Client: The target is a cysteine desulfurase from Bombilactobacillus, possibly just one domain of it.
Target sequence: MAKTAHVLGDSNWYRVNPKIKVYSLMDRGFQTSPKGNFLLQQPISGNSPYSASYQLKIRIQQDLQNLRMDTTDEHGLQIINIFKLKDKEQVIEQYNFAIADLVEREILELVKK
Starting minibinder: DDEDDFERERRKLRKVIQRVFRILKNGPDYSKELRKLKKEVADDDEPAEAFRNILRLILKTASPDEIPEDVRRFLRRLLREQ

Backbone model:
Amino acid sequence: MAKTAHVLGDSNWYRVNPKIKVYSLMDRGFQTSPKGNFLLQQPISGNSPYSASYQLKIRIQQDLQNLRMDTTDEHGLQIINIFKLKDKEQVIEQYNFAIADLVEREILELVKK
Amino acid sequence: DDEDDFERERRKLRKVIQRVFRILKNGPDYSKELRKLKKEVADDDEPAEAFRNILRLILKTASPDEIPEDVRRFLRRLLREQ
């Protein structure tokens, strides 16, 4: 875990927003672990129930600073580079919507180089 | 190194998955070995999650020839205890 993170294949890096509030995490649907860490697992796939499904995983530690971001297969067992998928357009669109929502809610913040 | 971080995480997930399958293939004592593995990974969220996820996938996808019903009942019990 580190204070900046990105999803495999995404050139954009993020940090936990310094303005973050725990209620924003709960409102967004993060679950807490026994250790007090926060985990979001959200499907990112097309609109059809027959479309391939992937997951966005965002893990924020209880210190509200350390962050991990992954996109995985449907079962959370394999880290997937969604930007190399043959049918990537819908998956990337859903990923971008999810990230934009997290930024708008002041949970994540884009790291500028 | 960034690429090394993703590969390290992939290896952690793969190790948990491989150990679960090895235990189920080789074990007269599969129940004891699975409880030991669950305890070993309990302190690290990612391996603990991987352990639960592979058990769920096995229960969803394995045929009766691959995973007998008594083993399935044990796996379901193990997941409930988490």
């Amino acid at each position: 875990m580190a204070k900046t993170a990105h999803v495999l294949g995404d050139s954009n890096w993020y940090r936990v927003n310094p303005k973050i509030k725990v209620y924003s995490l709960m409102d967004r649907g993060f679950q807490t672990s026994p250790k007090g860490n926060f985990l979001l697992q959200q499907p990112i796939s097309g609109n059809s129930p027959y479309s391939a499904s992937y997951q966005l995983k965002i893990r924020i530690q209880q210190d509200l600073q350390n962050l991990r971001m992954d996109t995985t297969d449907e079962h959370g067992l394999q880290i997937i580079n969604i930007f190399k998928l043959k049918d990537k357009e819908q998956v990337i669109e859903q990923y971008n919507f999810a990230i934009a929502d997290l930024v708008e809610r002041e949970i994540l913040e884009l790291v500028k180089k | 190194d960034d690429e090394d971080d993703f590969e390290r995480e992939r290896r952690k997930l793969r190790k948990v998955i491989q150990r679960v399958f090895r235990i189920l293939k080789n074990g007269p004592d599969y129940s004891k070995e699975l409880r030991k593995l669950k305890k070993e990974v309990a302190d690290d969220d990612e391996p603990a999650e991987a352990f639960r996820n592979i058990l769920r996938l096995i229960l969803k996808t394995a045929s009766p020839d691959e995973i007998p019903e008594d083993v399935r009942r044990f796996l379901r019990r193990l997941l409930r205890e988490q």
Every structure and binding effect discussed here is a computed estimate, and only experiments could confirm it.

Client: The first trial is E9R/E46D/E49D, with position 9 on helix 1 and the other two on helix 3. Is this variant worth pursuing for binding?

Consultant: No, it is predicted to bind much worse than the current lead, which is still the starting design. In that lead, E9 lies against the target's R68, E46 pairs with R59, and E49 forms salt bridges with K57 and R59. The variant has no reliably modelled pose, so its new contacts can't be read. One inference is that E9R hurts by setting a positive charge near R68, but the three mutations can't be separated.

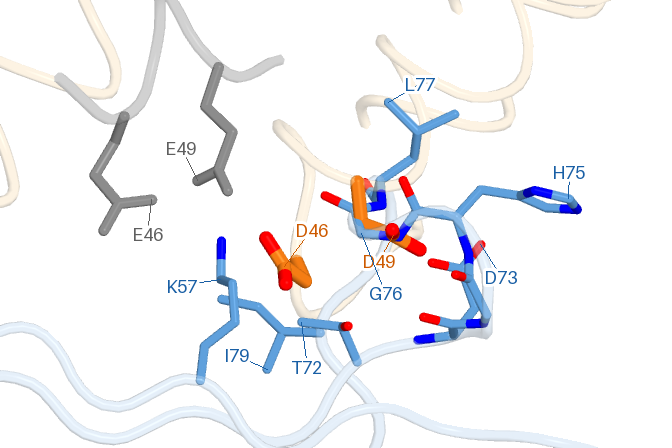
Close-up of E49D and E46D, with the variant laid onto the earlier design's pose: old side chains gray, new ones orange, and target residues, including K57 and L77, blue. These views use one predicted model apiece and draw its polar contacts as dashes; the text follows the consensus of the predictions, so the two can differ.

Client: Next, again from the starting design, is D5N/E9D/L57F. Positions 5 and 9 are on helix 1, and 57 is on helix 3. Predict the consequence for target engagement.

Consultant: Probably weaker engagement, by a clear margin. D5 has no steady target contact before or after. D9 still touches R68 and even gains a salt bridge with it, while F57 keeps L57's contacts with H75 and L77. Elsewhere, the binder's N53 moves its hydrogen bond from the backbone of H75 to that of G76 and stops packing on L77. That lost contact may contribute, but the contacts don't really account for the drop.

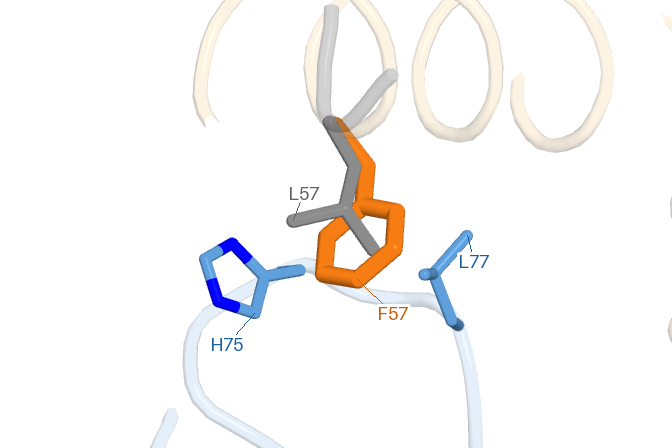
Close-up of L57F beside the target's H75 and L77.

Client: The current lead is unchanged, then. The next trial is E9R/R10E/E49D: two neighbours on helix 1 swap charge, and helix 3 gets a shorter acid. Is it likely to be harmful to binding?

Consultant: Yes, likely very harmful, according to the prediction. Before the change, E9 sits on R68, R10 packs on I79 and hydrogen-bonds to its backbone, and E49 pairs with K57 and R59. Afterwards the model is unsure where the binder sits. Putting arginine close to R68 again brings like charges together, which is a plausible cause, though not an isolated one.

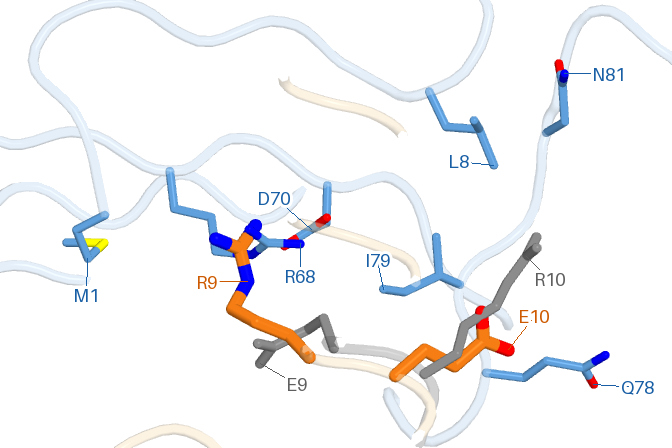
Close-up of R10E and E9R, with the variant laid onto the earlier design's pose, near the target's R68, D70 and I79.

Client: Then E46F/E49K, both on helix 3. Give a verdict: tighter, looser or same binding?

Consultant: Looser, and by a large predicted margin. E46 and E49 are both acids facing basic residues: E46 pairs with R59, and E49 with K57 and R59. Phenylalanine has no charge to offer, and lysine brings the wrong one. Losing that attraction probably explains much of the fall, although the new arrangement can't be modelled with confidence.

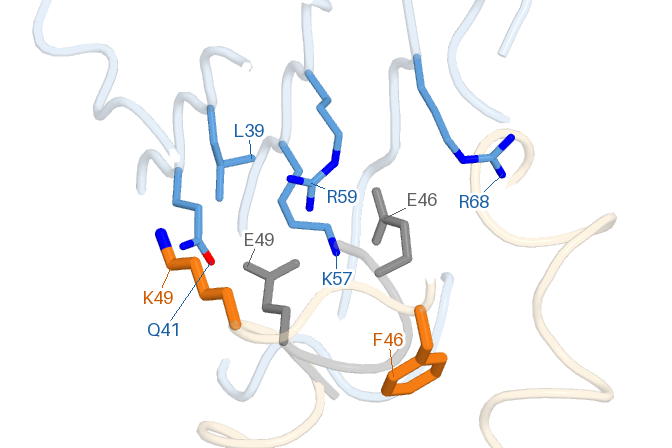
Close-up of E49K and E46F, with the variant laid onto the earlier design's pose, near the target's K57, R59 and R68.

Client: What about F6E/L57I, on helices 1 and 3? Does it weaken binding?

Consultant: Yes, it does, heavily, in the predictions. F6 packs on the target's H6 and L8, and L57 on H75 and L77. No trustworthy pose emerges for the variant. A charged glutamate is a poor match for greasy L8, so F6E is a reasonable suspect. L57I is a milder swap between greasy side chains, but its share remains unknown.

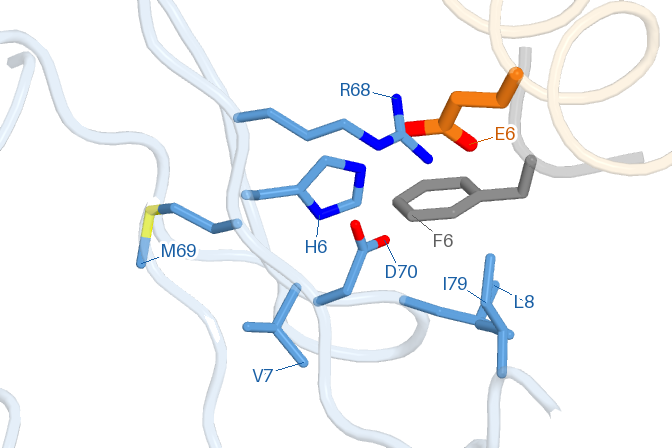
Close-up of F6E, with the variant laid onto the earlier design's pose, near the target's H6, L8 and I79.

Client: Now D2N/E46D, with D2 on helix 1 and E46 on helix 3. Could I trouble you to assess whether it turns this into a better or a worse binder?

Consultant: A much worse binder, as predicted. D2 hydrogen-bonds to the target's H6 and packs on H6 and W13, while E46 holds its salt bridge with R59. The variant's placement is too uncertain to show what replaces them. D2N removes a negative charge, whereas E46D keeps the charge on a shorter side chain that may not reach R59 as well. Either could matter.

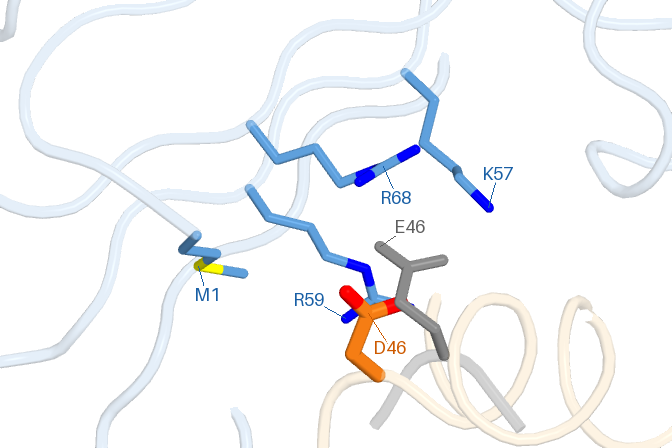
Close-up of E46D near the target's K57, R59 and R68.

Client: Next is R10Q/L13M, both on helix 1 and still made from the starting design. Is this variant worth pursuing for binding?

Consultant: Yes, it is predicted to bind better, so both mutations carry forward into a new current lead. R10 reaches only I79, whereas Q10 hydrogen-bonds to the backbones of L77 and I79 and to Q78, and packs on Q78. L13 makes only marginal contact with L77 and I79; M13 packs on both. Methionine's longer, flexible side chain plausibly helps there, but the gain belongs to the pair.

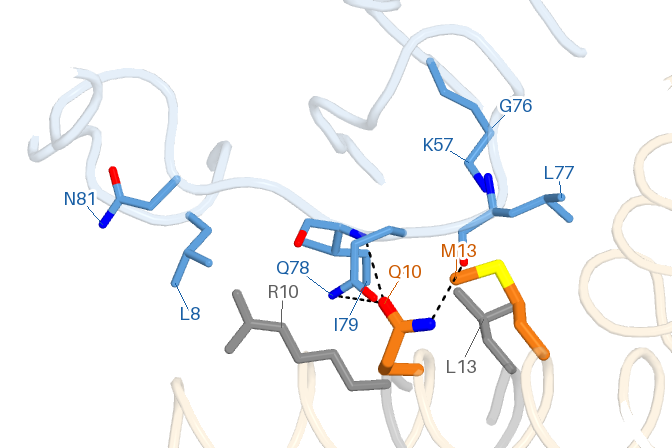
Close-up of R10Q and L13M near the target's L77, Q78 and I79.

Client: On that new lead, the trial is E9R/E46D, on helices 1 and 3. Predict the consequence for target engagement.

Consultant: Probably far weaker engagement. This time the contacts are visible. R9 still touches R68 and I79 and gains a salt bridge with D70, but its positive charge sits close to R68's. D46 gives up R59 altogether and rests on P34 instead. Q10 also loses its hydrogen bonds to Q78 and the L77 backbone. The shorter acid losing R59 is a likely contributor, alongside the charge clash at R9.

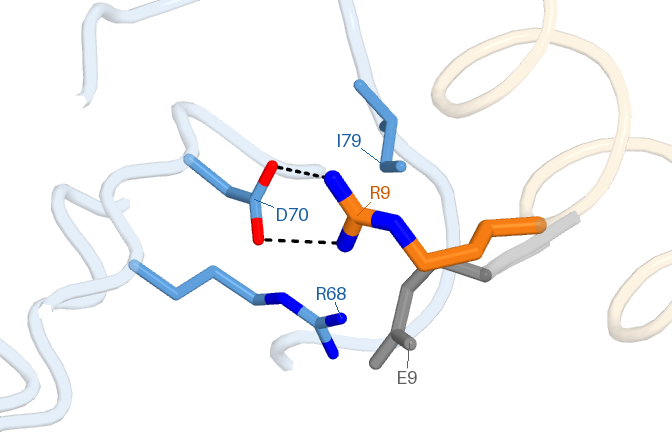
Close-up of E9R near the target's R68, D70 and I79.

Client: Then D5Q/D45E/A50L, with position 5 on helix 1 and the others on helix 3. Is it likely to be harmful to binding?

Consultant: Yes, likely very harmful. In the current lead, D5 forms a salt bridge with R68, D45 hydrogen-bonds to N37 and pairs with R59, and A50 only grazes L77. The modelling gives no dependable pose for the variant. D5Q removes the charge that attracts R68, which may be part of the cost; the effects of D45E and A50L can't be told apart from it.

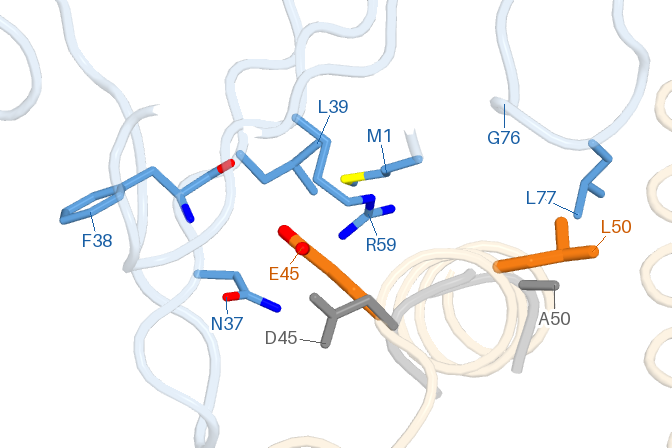
Close-up of D45E and A50L, with the variant laid onto the earlier design's pose, near the target's N37, R59 and L77.

Client: What about D43E/D45Y/N53H, where 43 is in the loop before helix 3 and the others are on that helix? Tighter, looser or same?

Consultant: Looser, by a wide predicted margin. D43 uses its backbone to hydrogen-bond K35. D45 engages N37 and R59, and N53 packs on L77 while its side chain hydrogen-bonds to the backbone of H75. The variant's own contacts can't be read reliably. Tyrosine lacks the negative charge that D45 offers R59, so D45Y probably hurts, but it isn't tested alone.

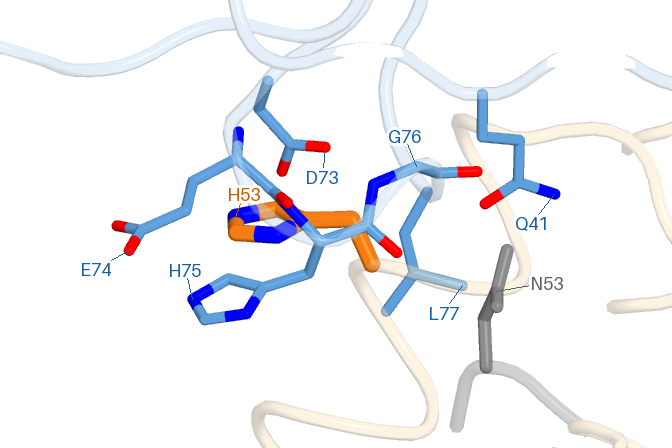
Close-up of N53H, with the variant laid onto the earlier design's pose, near the target's H75, G76 and L77.

Client: Next, E49D/L57Y, both on helix 3. Does it weaken binding?

Consultant: Yes, strongly, by prediction. E49 packs on K57 and forms salt bridges with K57 and R59; L57 packs on H75. No confident arrangement replaces them. E49D preserves the negative charge, so charge loss can't be the explanation. L57Y adds bulk and a polar group at a greasy contact, which may fit poorly, but that is only an inference.

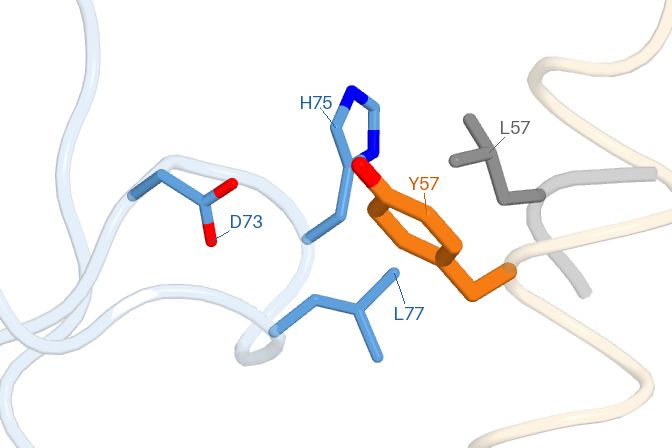
Close-up of L57Y, with the variant laid onto the earlier design's pose, near the target's H75 and L77.

Client: Then D5E/R14Q on helix 1 together with E46M on helix 3. A better or a worse binder?

Consultant: A much worse one, the predictions say. D5 pairs with R68, R14 scarcely meets Q78, and E46 pairs with R59. The variant again lacks a pose worth interpreting. D5E keeps its charge, while E46M swaps an acid for a neutral side chain opposite R59. That makes E46M the more obvious suspect, without proving it.

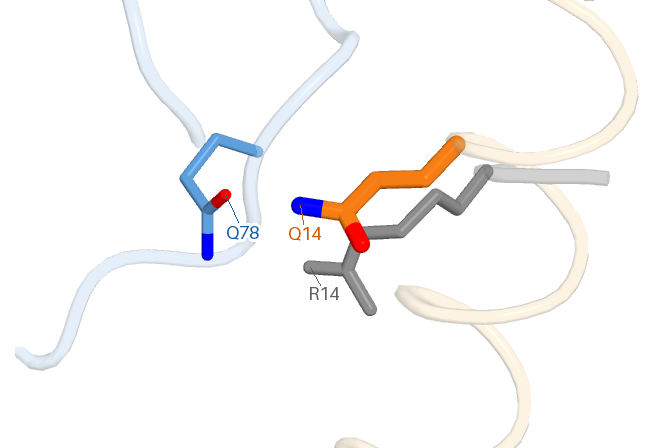
Close-up of R14Q, with the variant laid onto the earlier design's pose, near the target's Q78.

Client: Now F6H on helix 1 with E49D/I54F on helix 3. Is this variant worth pursuing for binding?

Consultant: Yes, it is predicted to bind better, and all three mutations join the current lead. The binder's new H6 hydrogen-bonds to the backbone of the target's own H6 and still packs on L8 and I79. D49 keeps both salt bridges but no longer packs on K57. F54 stays on L77, perhaps covering more of it with its larger ring. Elsewhere, D45 gains a hydrogen bond to Q61 and E46 a salt bridge with K57, while E9 and M13 lose contact with I79. No single mutation can claim the credit.

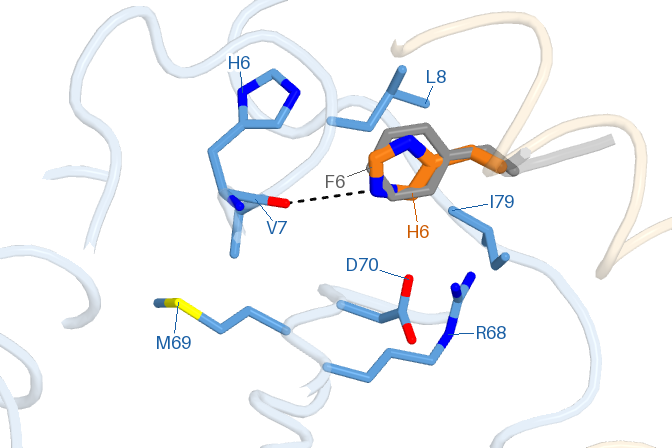
Close-up of F6H near the target's H6, L8 and I79.

Client: From that lead, consider D1S/E9R, at the binder's start and on helix 1. Predict the consequence for target engagement.

Consultant: Probably weaker engagement, a clear drop. Position 1 has no steady target contact either way. R9 gains a salt bridge with D70 but again crowds R68 with like charge. D5 loses its salt bridge with R68, and the binder's H6 loses its backbone hydrogen bond, although E46 now pairs with R68. The repulsion at R68 plausibly outweighs the gains.

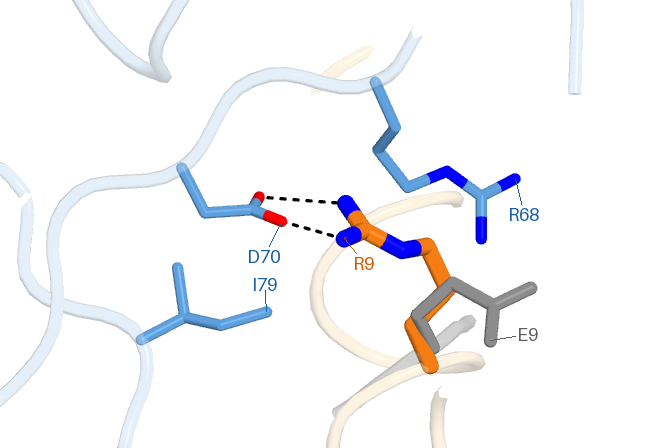
Close-up of E9R near the target's R68, D70 and I79.

Client: Next, D65K/D70P, in a loop and on helix 4 of the binder. Is it likely to be harmful to binding?

Consultant: No, likely neutral: predicted binding is about the same, and the current lead stays as it is. Neither position has a steady target contact before or after, which fits the lack of effect.

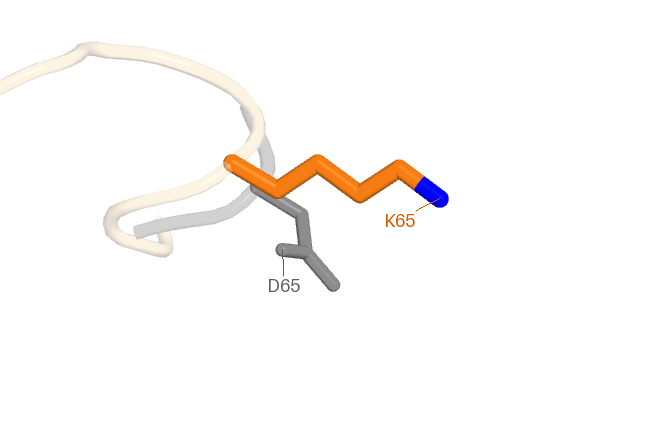
Close-up of D65K, where no target residue is close enough to be drawn.

Client: And L24I/D43E/E46D, on helix 1, in the loop and on helix 3? Tighter, looser or same?

Consultant: Looser, by a large predicted margin. L24 doesn't touch the target. D43 holds K35 through a backbone hydrogen bond and a salt bridge, and E46 pairs with K57 and R59 despite sitting near the like-charged D70. The variant's pose is too uncertain to compare. Both acids keep their charge but change length, so reach may matter here.

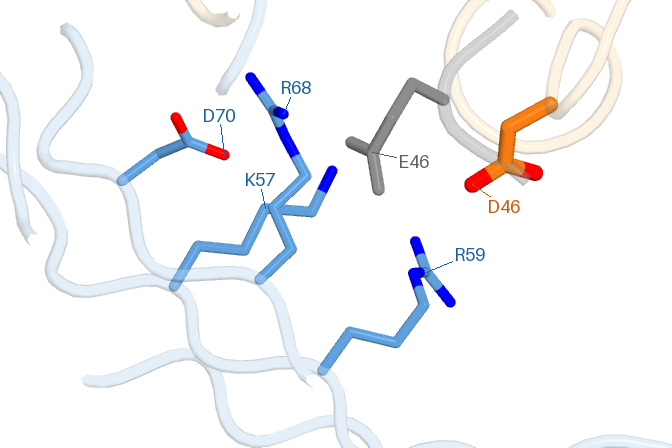
Close-up of E46D, with the variant laid onto the earlier design's pose, near the target's K57, R59 and R68.

Client: Which design finishes as the overall best?

Consultant: The one carrying R10Q/L13M and F6H/E49D/I54F. It is predicted to bind far better than the starting design, with a confidently modelled interface.
Final design: DDEDDHEREQRKMRKVIQRVFRILKNGPDYSKELRKLKKEVADDDEPADAFRNFLRLILKTASPDEIPEDVRRFLRRLLREQ

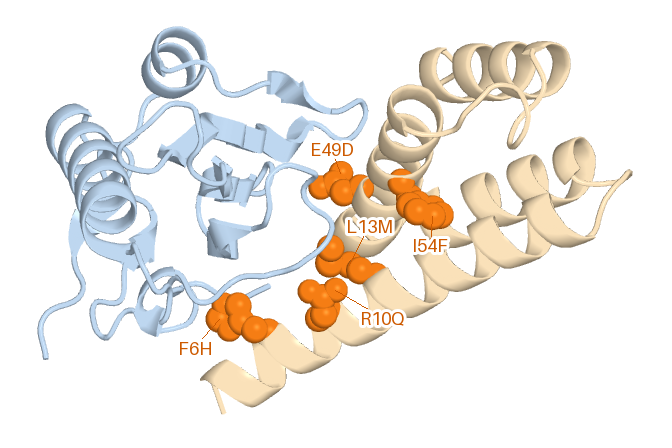
The whole final complex, with the target pale blue, the binder pale orange, and side chains that differ from the start as orange spheres.

Client: What does this target want from a binder?

Consultant: The predictions favor acids facing its basic patch of K57, R59 and R68. Keep D5, E9, D45 and E46, and an acid at 49. Every replacement tried at 46, whether aspartate, phenylalanine or methionine, comes with a large loss, though never alone. Position 49 tolerates aspartate in the best design, despite its presence in failed combinations. Avoid arginine at 9: all four variants carrying it are predicted to be worse, even when it reaches D70.

Around L77 and I79, the predictions favor greasy side chains: M13, I17, F54 and L57. Q10 adds polar contacts to the nearby backbone. At position 6, histidine works within a winning set, while glutamate appears in a poor one. D2 and D43, which meet the target's H6 and K35, are also best left alone, since changes there accompany large losses. Positions 65 and 70 of the binder look free to vary, but offer no predicted gain.